Sequence changes in a minibinder designed against a bacterial pyridoxamine 5'-phosphate oxidase N-terminal domain-containing protein

The target was a bacterial pyridoxamine 5'-phosphate oxidase N-terminal domain-containing protein.

Target sequence: MENTEELSELIKRLLASQRFAVLATQFEGQPYSNLVAFAEADNLRSLLFVTSRDTRKYSNTLASKKVAVLVDSRTNQTLDLNNAVAVTALGTIEEVGTDNKEHLSGVYLSKHPQLKDFLYKRSNALMRVSVTDYTVATLESVRHLHIE

Starting minibinder sequence: GSLAIFLAFNNAYQEVDDIYNNKPDLLDDELRKEAKEYSDKGDVIFVEALEIFDKDQPPDRKLIEEQIEYDKKAKKFLKRAKKQLKEAEEKKS

Here is the predicted structure of the unmutated complex.
């Protein structure tokens, strides 16, 4: 049975179980990808991460707001090959402004308490991806969840 | 390369952290203490590696060696811890 609530819970479990995501950005059509330490927020509506403003990923997001975020269930064991799940989030990205900074910083540090100094470093920005769509892929199926 | 070393470190670190935070009571006192030690050590290495990785900088030799040593030692711990966890869960069934 396909069920939006069931798919939503699957996505939440995968996101909660993983600490890194692949972020895809672009500039003038040139894609760039990198790993970020992410946190899920706002009931699947947001993904958060921290990066230095001196990075290519940050510069790309200033020029082009559309991004993708990939999270998978990889543990590098034989069993993973039979149970692999990958989730792609599509959305737009912005730096978190002062109005939401305290709340979203708390959400981020709930998942990554060891990253407090990294988050509050003056040269670093807390970034928020506002997710519009999730695509869930397994070896046997691809399912889609629209956010709003 | 250095990315593969980080990913192997992170996989081991994530497993240690999960055991310590979610299943510490299923371990005897010795393994629980080791889990905390590896979790604490992993936190330090993770922060250092993340800051370098975020800026696309090459890690120095010391950081590379710390990740490799952590991965090696933590995997030995994980083997012992997973055996004890399996035994504890079977006793509950």
């Amino acid at each position: 049975m396909e069920n939006t609530e069931e798919l939503s819970e699957l996505i939440k479990r995968l996101l909660a179980s993983q600490r890194f995501a692949v972020l895809a950005t672009q500039f003038e059509g040139q894609p760039y990808s990198n790993l970020v330490a992410f946190a899920e927020a706002d009931n699947l509506r947001s993904l958060l991460f921290v990066t230095s403003r001196d990075t290519r990923k940050y510069s790309n997001t200033l020029a082009s707001k559309k991004v993708a975020v990939l999270v998978d269930s990889r543990t590098n064991q034989t069993l993973d090959l039979n149970n692999a799940v990958a989730v792609t989030a599509l959305g737009t990205i912005e730096e978190v402004g002062t109005d939401n900074k305290e709340h979203l910083s708390g959400v981020y540090l709930s998942k990554h308490p060891q990253l407090k100094d990294f988050l509050y470093k003056r040269s670093n920005a807390l970034m928020r991806v506002s997710v519009t769509d999730y695509t869930v892929a397994t070896l046997e199926s691809v399912r889609h969840l629209h956010i709003e | 390369g250095s990315l593969a070393i980080f990913l192997a470190f992170n996989n081991a670190y994530q497993e240690v952290d999960d055991i310590y935070n979610n299943k510490p009571d299923l371990l005897d006192d010795e393994l629980r203490k080791e889990a905390k030690e590896y979790s604490d050590k992993g936190d330090v290495i993770f922060v250092e590696a993340l800051e370098i990785f975020d800026k696309d900088q090459p890690p120095d030799r010391k950081l590379i060696e710390e990740q490799i040593e952590y991965d090696k030692k933590a995997k030995k711990f994980l083997k012992r811890a997973k055996k004890q966890l399996k035994e504890a869960e079977e006793k509950k069934s």

All structures and effects described here came from computational prediction, and none was confirmed by experiment.

The variant L50→W/K55→I, in the binder's second helix, was predicted to be harmless but no better than the parent sequence (the best design so far, here the starting one). Binder L50 had rested against target F20, A37, L115 and F118, and K55 had lain near the like charge of target K121. In the variant the binder sat differently, with W50 on target L35 and I55 against target D54 and T55. The bulky indole may not have suited the original hydrophobic site. Neither change was kept.

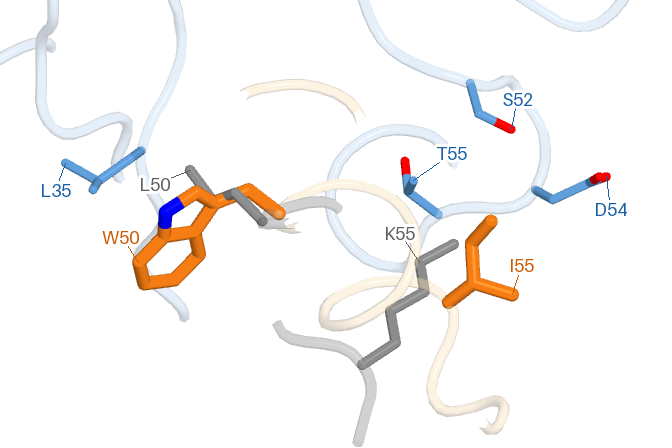
L50→W/K55→I near target L35, S52, D54 and T55, with the old binder laid onto the new pose, old side chains in gray, new ones in orange and target residues in blue. The close-ups each come from a single predicted structure, whose polar contacts are dashed; the discussion ignores those that don't recur across predictions.

D54→Y/K82→Q produced a large predicted loss, and the binder could no longer be placed with confidence. In the parent sequence, D54 of the second helix hydrogen-bonded to target T51 and the backbone of target S52, formed a salt bridge with target K57 and touched target F118. A large, neutral tyrosine probably could not replace a compact carboxylate there. Binder K82, in the third helix, had no consistent contact, making position 54 the likelier cause.

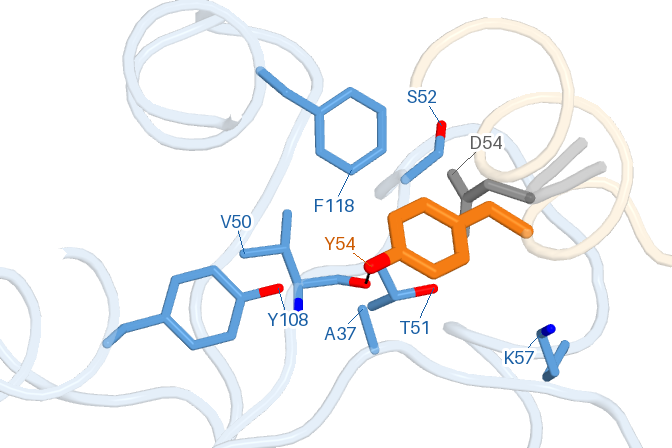
D54→Y with target T51, S52, K57 and F118.

With L50→F/A74→M, the prediction was essentially unchanged, and the parent sequence was retained. Binder F50 kept the leucine's contacts with target A37, L115 and F118, while target F20 now met binder F53 instead. Position 74, in the third helix, stayed clear of the target. Binder E51 gained a salt bridge to target K121, but D17 lost its own to target R19, and Q14 and D43 also lost contacts. These shifts may have offset one another.

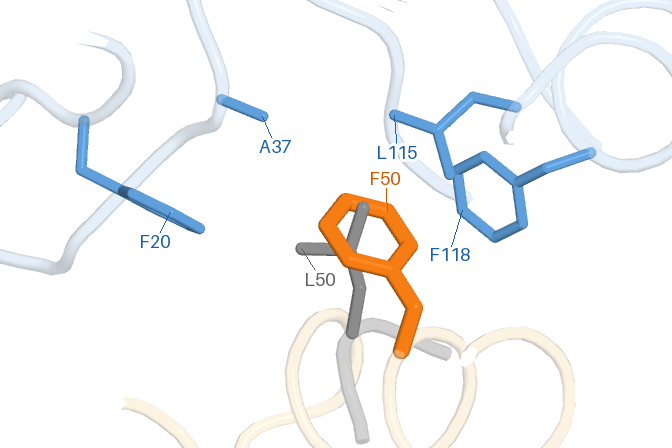
L50→F with target F20, A37, L115 and F118.

D43→N/K55→W came out behind in the prediction and was dropped. In the second helix, N43 added a hydrogen bond to target Q114, which the aspartate had only leaned against. Binder W55 removed the positive charge near target K121, and both touched target D54 and hydrogen-bonded to its backbone. These contacts looked favorable and did not explain the loss, but they belonged to a different binding pose, which may have fitted less well overall.

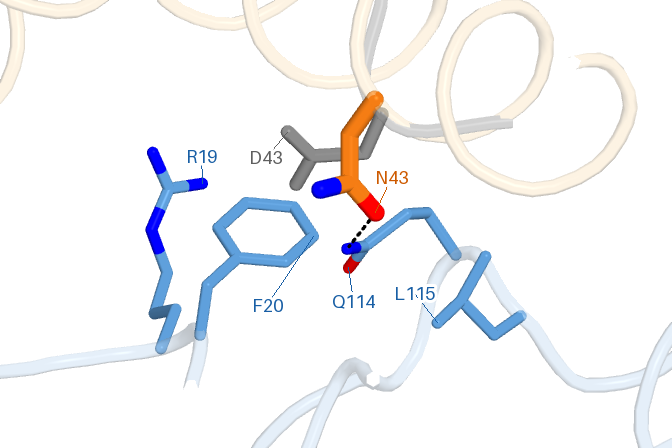
D43→N near target R19, F20, Q114 and L115, with the old binder laid onto the new pose.

D17→W/D54→H was predicted to destabilize the complex severely and yielded no reliable placement of the binder. It removed both the salt bridge from D17, in the first helix, to target R19 and the carboxylate that engaged target T51, S52 and K57. The changes could not be separated, but the resemblance to the D54→Y variant suggested that this polar site needed a small acidic side chain.

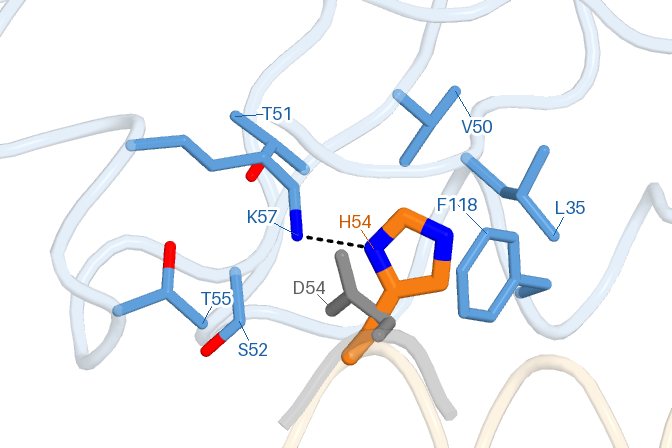
D54→H with target T51, S52, K57 and F118.

Q14→F/D17→Q, in the first helix, gave a predicted gain and became the parent sequence. Binder F14 gave up the glutamine's hydrogen bond to the backbone of target S17 but still lay against target R19, while Q17 replaced the salt bridge to that arginine with a hydrogen bond. Elsewhere, binder L50 lost contact with target A37. An aromatic ring can pack well along an arginine side chain, which may have contributed, although neither change was tested alone. The salt bridge from position 17 was evidently dispensable.

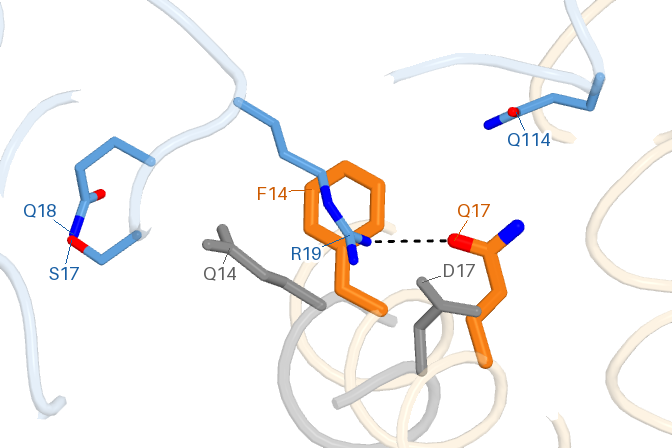
Q14→F/D17→Q with target S17, Q18, R19 and Q114.

The prediction for Y13→V/K55→R was a loss, and the variant was set aside. Y13, in the binder's first helix, had hydrogen-bonded to target Q114, whereas the short, nonpolar valine made no lasting contact. Binder R55 turned the lysine's contact with target S52 into a hydrogen bond and added a salt bridge to target D54, though it remained near target K121. The missing tyrosine plausibly outweighed these additions.

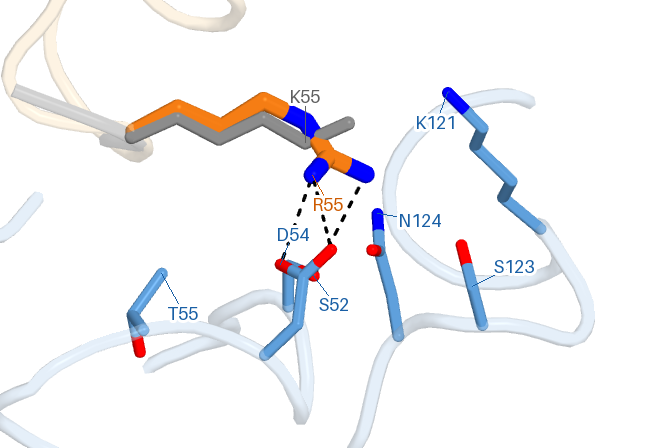
K55→R with target S52, D54, T55 and K121.

N10→A/F53→V was predicted to be helpful, and both changes were carried forward. Position 10, in the first helix, touched target F20 before and after. Alanine favors helices and spares a polar amide from lying against an aromatic ring, either of which could have helped. Position 53, in the second helix, had no consistent target contact with either side chain, and binder L50 lost its contact with target F20. The contacts alone did not account for the gain.

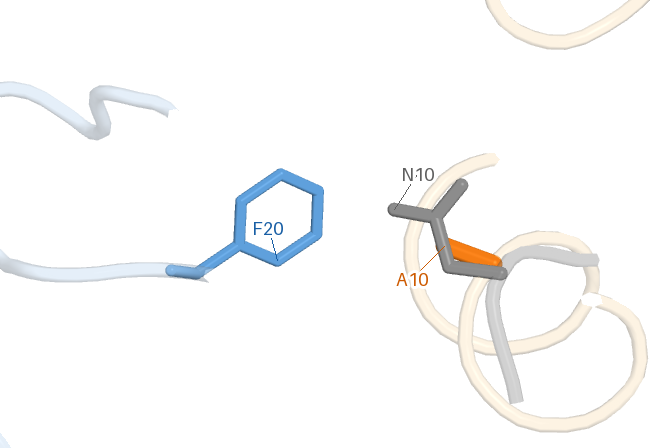
N10→A with target F20.

N11→S/F14→P, in the first helix, was predicted to be harmful and was discarded. In the parent sequence F14 now covered both R19 and F20 of the target; proline reached neither, and position 11 made no regular contact in either form. The pose shifted, separating binder F6 and A10 from target F20 and binder K55 from target S52. Proline lacks the backbone amide hydrogen that a helix requires, so it probably disturbed the helix as well as removing the ring.

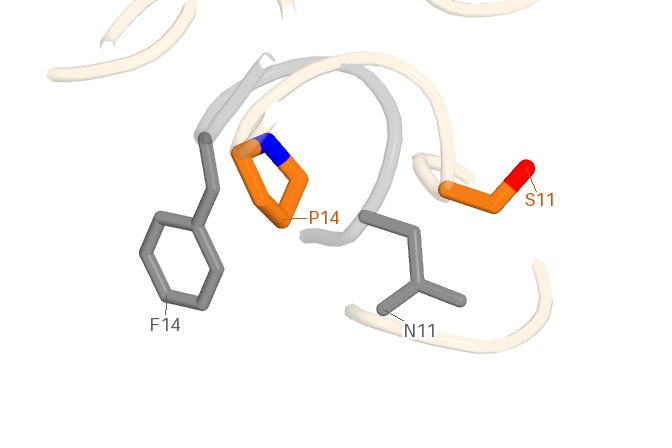
F14→P/N11→S with the old binder laid onto the new pose and no target residue close enough to be drawn.

E15→L/D18→E made no appreciable difference to the prediction and was not adopted. Neither of these first-helix positions contacted the target consistently, before or after, which probably explained why losing a charge at one and lengthening the acid at the other mattered so little.

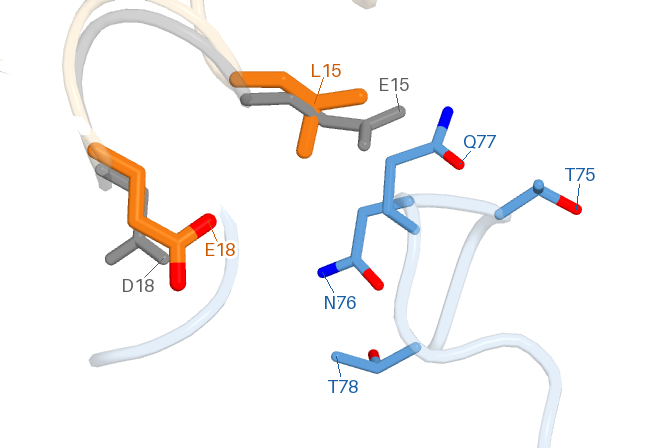
D18→E/E15→L with target T75, N76, Q77 and T78.

F6→M/Q17→I, also in the first helix, came out level with the parent sequence, which was kept. Binder M6 lay on target F20 as the phenylalanine had. I17 rested against target R19, where the glutamine had only grazed target R19 and Q114 in the parent's model. Binder L50 regained target A37, and binder K55 left target S52. Both changed positions appeared able to work through nonpolar contact.

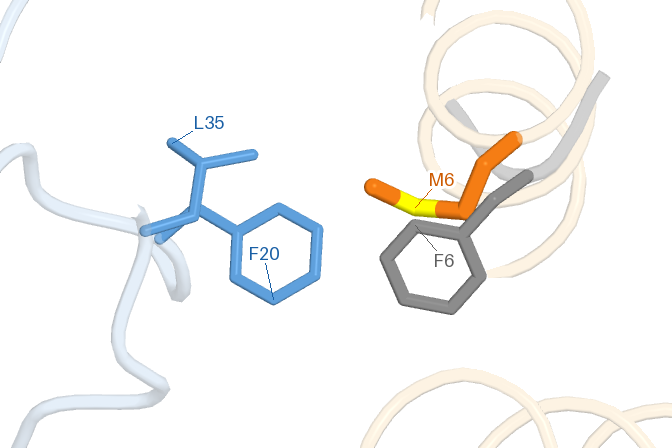
F6→M with target F20 and L35.

L3→F/V47→A was predicted to stabilize the complex and became the parent sequence. Near the start of the first helix, F3 settled onto L35 in a target strand, which the leucine had only brushed in the parent's model. In the second helix, V47 had pressed against target Q114, whereas A47 made only marginal contact with target Q114 and L115. Better hydrophobic coverage at position 3, less crowding at position 47, or both could have produced the gain.

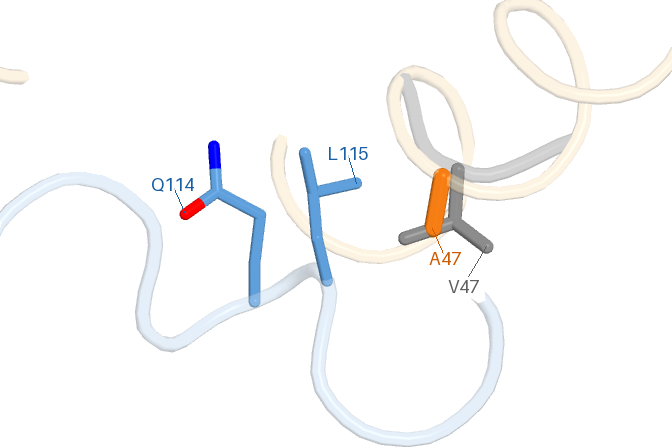
V47→A with target Q114 and L115.

N22→E/E66→Q was predicted to be harmless, without offering an advantage, and was not kept. These positions, in the binder's first and third helices respectively, had no persistent target contact in either sequence, so moving a negative charge between them presumably left the interface alone.

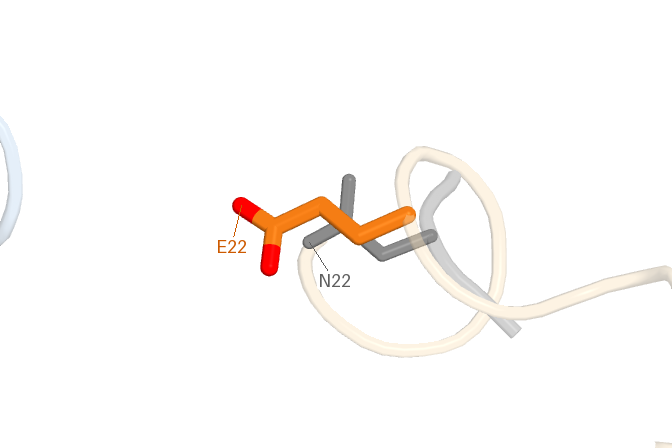
N22→E with no target residue close enough to be drawn.

F14→Q/A47→V, which restored two starting residues, fell far behind in the prediction. Binder Q14 recovered its hydrogen bond to the backbone of target S17 and still touched target R19, but did not reach target F20 as the ring had. V47 again pressed on target Q114. Elsewhere, binder F6 gained contact with target L35, and binder E51 lost the salt bridge to target K121 that it made in the parent sequence. The result supported keeping F14 and A47 together without showing which mattered more.

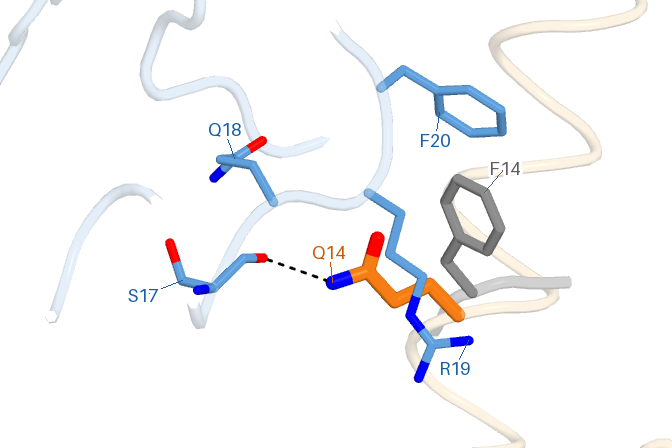
F14→Q with target S17, Q18, R19 and F20.

For F46→M/E51→D, in the second helix, the predicted loss was large. Binder F46 had spanned target F20, Q114 and L115, whereas methionine scarcely reached L115. The shorter D51 kept the salt bridge to target K121 but no longer touched target F118. The first helix also lost polar contacts, from Y13 to target Q114 and from Q17 and D18 to target R19. Reduced packing by the second helix may have loosened the wider interface, and neither change was retained.

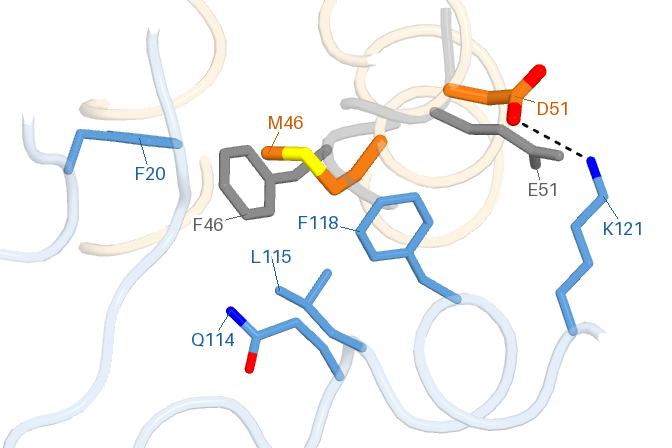
F46→M/E51→D with target F20, Q114, L115, F118 and K121.

F14→Y/Q17→R was predicted to destabilize the complex and was rejected. Binder Y14 preserved the ring's contacts with target R19 and F20 and added a hydrogen bond to target Q114. Binder R17 also bonded to target Q114, abandoning the glutamine's hydrogen bond to target R19. A positive charge so near that arginine may have been unfavorable, although a cost from the tyrosine hydroxyl could not be excluded.

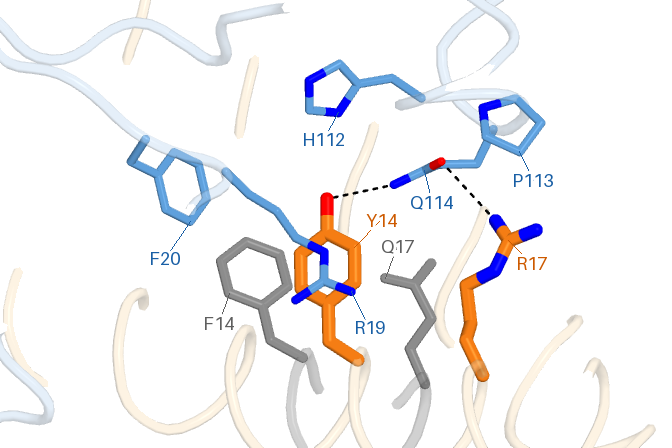
F14→Y/Q17→R with target R19, F20 and Q114.

The best design carried L3→F/N10→A/Q14→F/D17→Q/V47→A/F53→V. It came out far ahead of the starting sequence in the prediction, with a confidently modelled interface.

Final minibinder sequence: GSFAIFLAFANAYFEVQDIYNNKPDLLDDELRKEAKEYSDKGDVIFAEALEIVDKDQPPDRKLIEEQIEYDKKAKKFLKRAKKQLKEAEEKKS

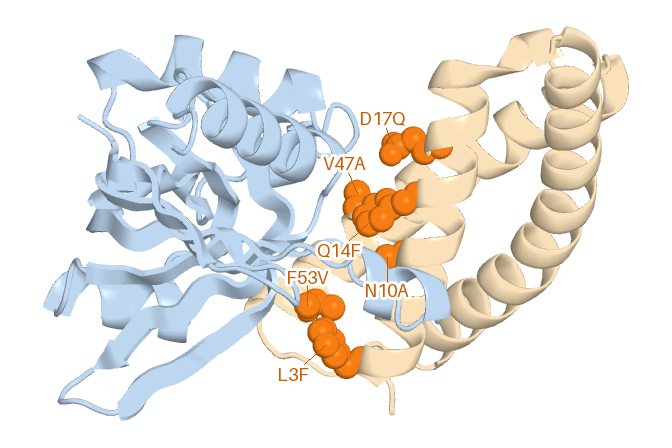
The final complex, with the target in pale blue, the binder in pale orange and side chains that differ from the start as orange spheres.

Overall, the predictions favored a binder that covered the target's hydrophobic surface with its first two helices, although the pairing of changes left individual contributions inferred. The preferred arrangement placed binder F3 on target L35, F6 and a small A10 on target F20, and F14 across target R19 and F20. On the second helix, it placed F46 among target F20, Q114 and L115, beside a small A47, with L50 on target L115 and F118. Methionine at binder position 6 and phenylalanine at 50 were tolerated.

Among polar contacts, the predictions favored keeping binder D54 against target T51, S52 and K57, Y13 within hydrogen-bonding reach of target Q114, and an E51 long enough to meet both F118 and K121 of the target. Beside target R19, a neutral glutamine or isoleucine served at binder position 17. They disfavored variants with a bulky ring at 54, proline at 14, arginine at 17, smaller side chains at 13, 46 and 51, or a return to Q14 with V47. Extra hydrogen bonds did not by themselves bring a predicted gain, and neither did the changes that paired positions outside the interface.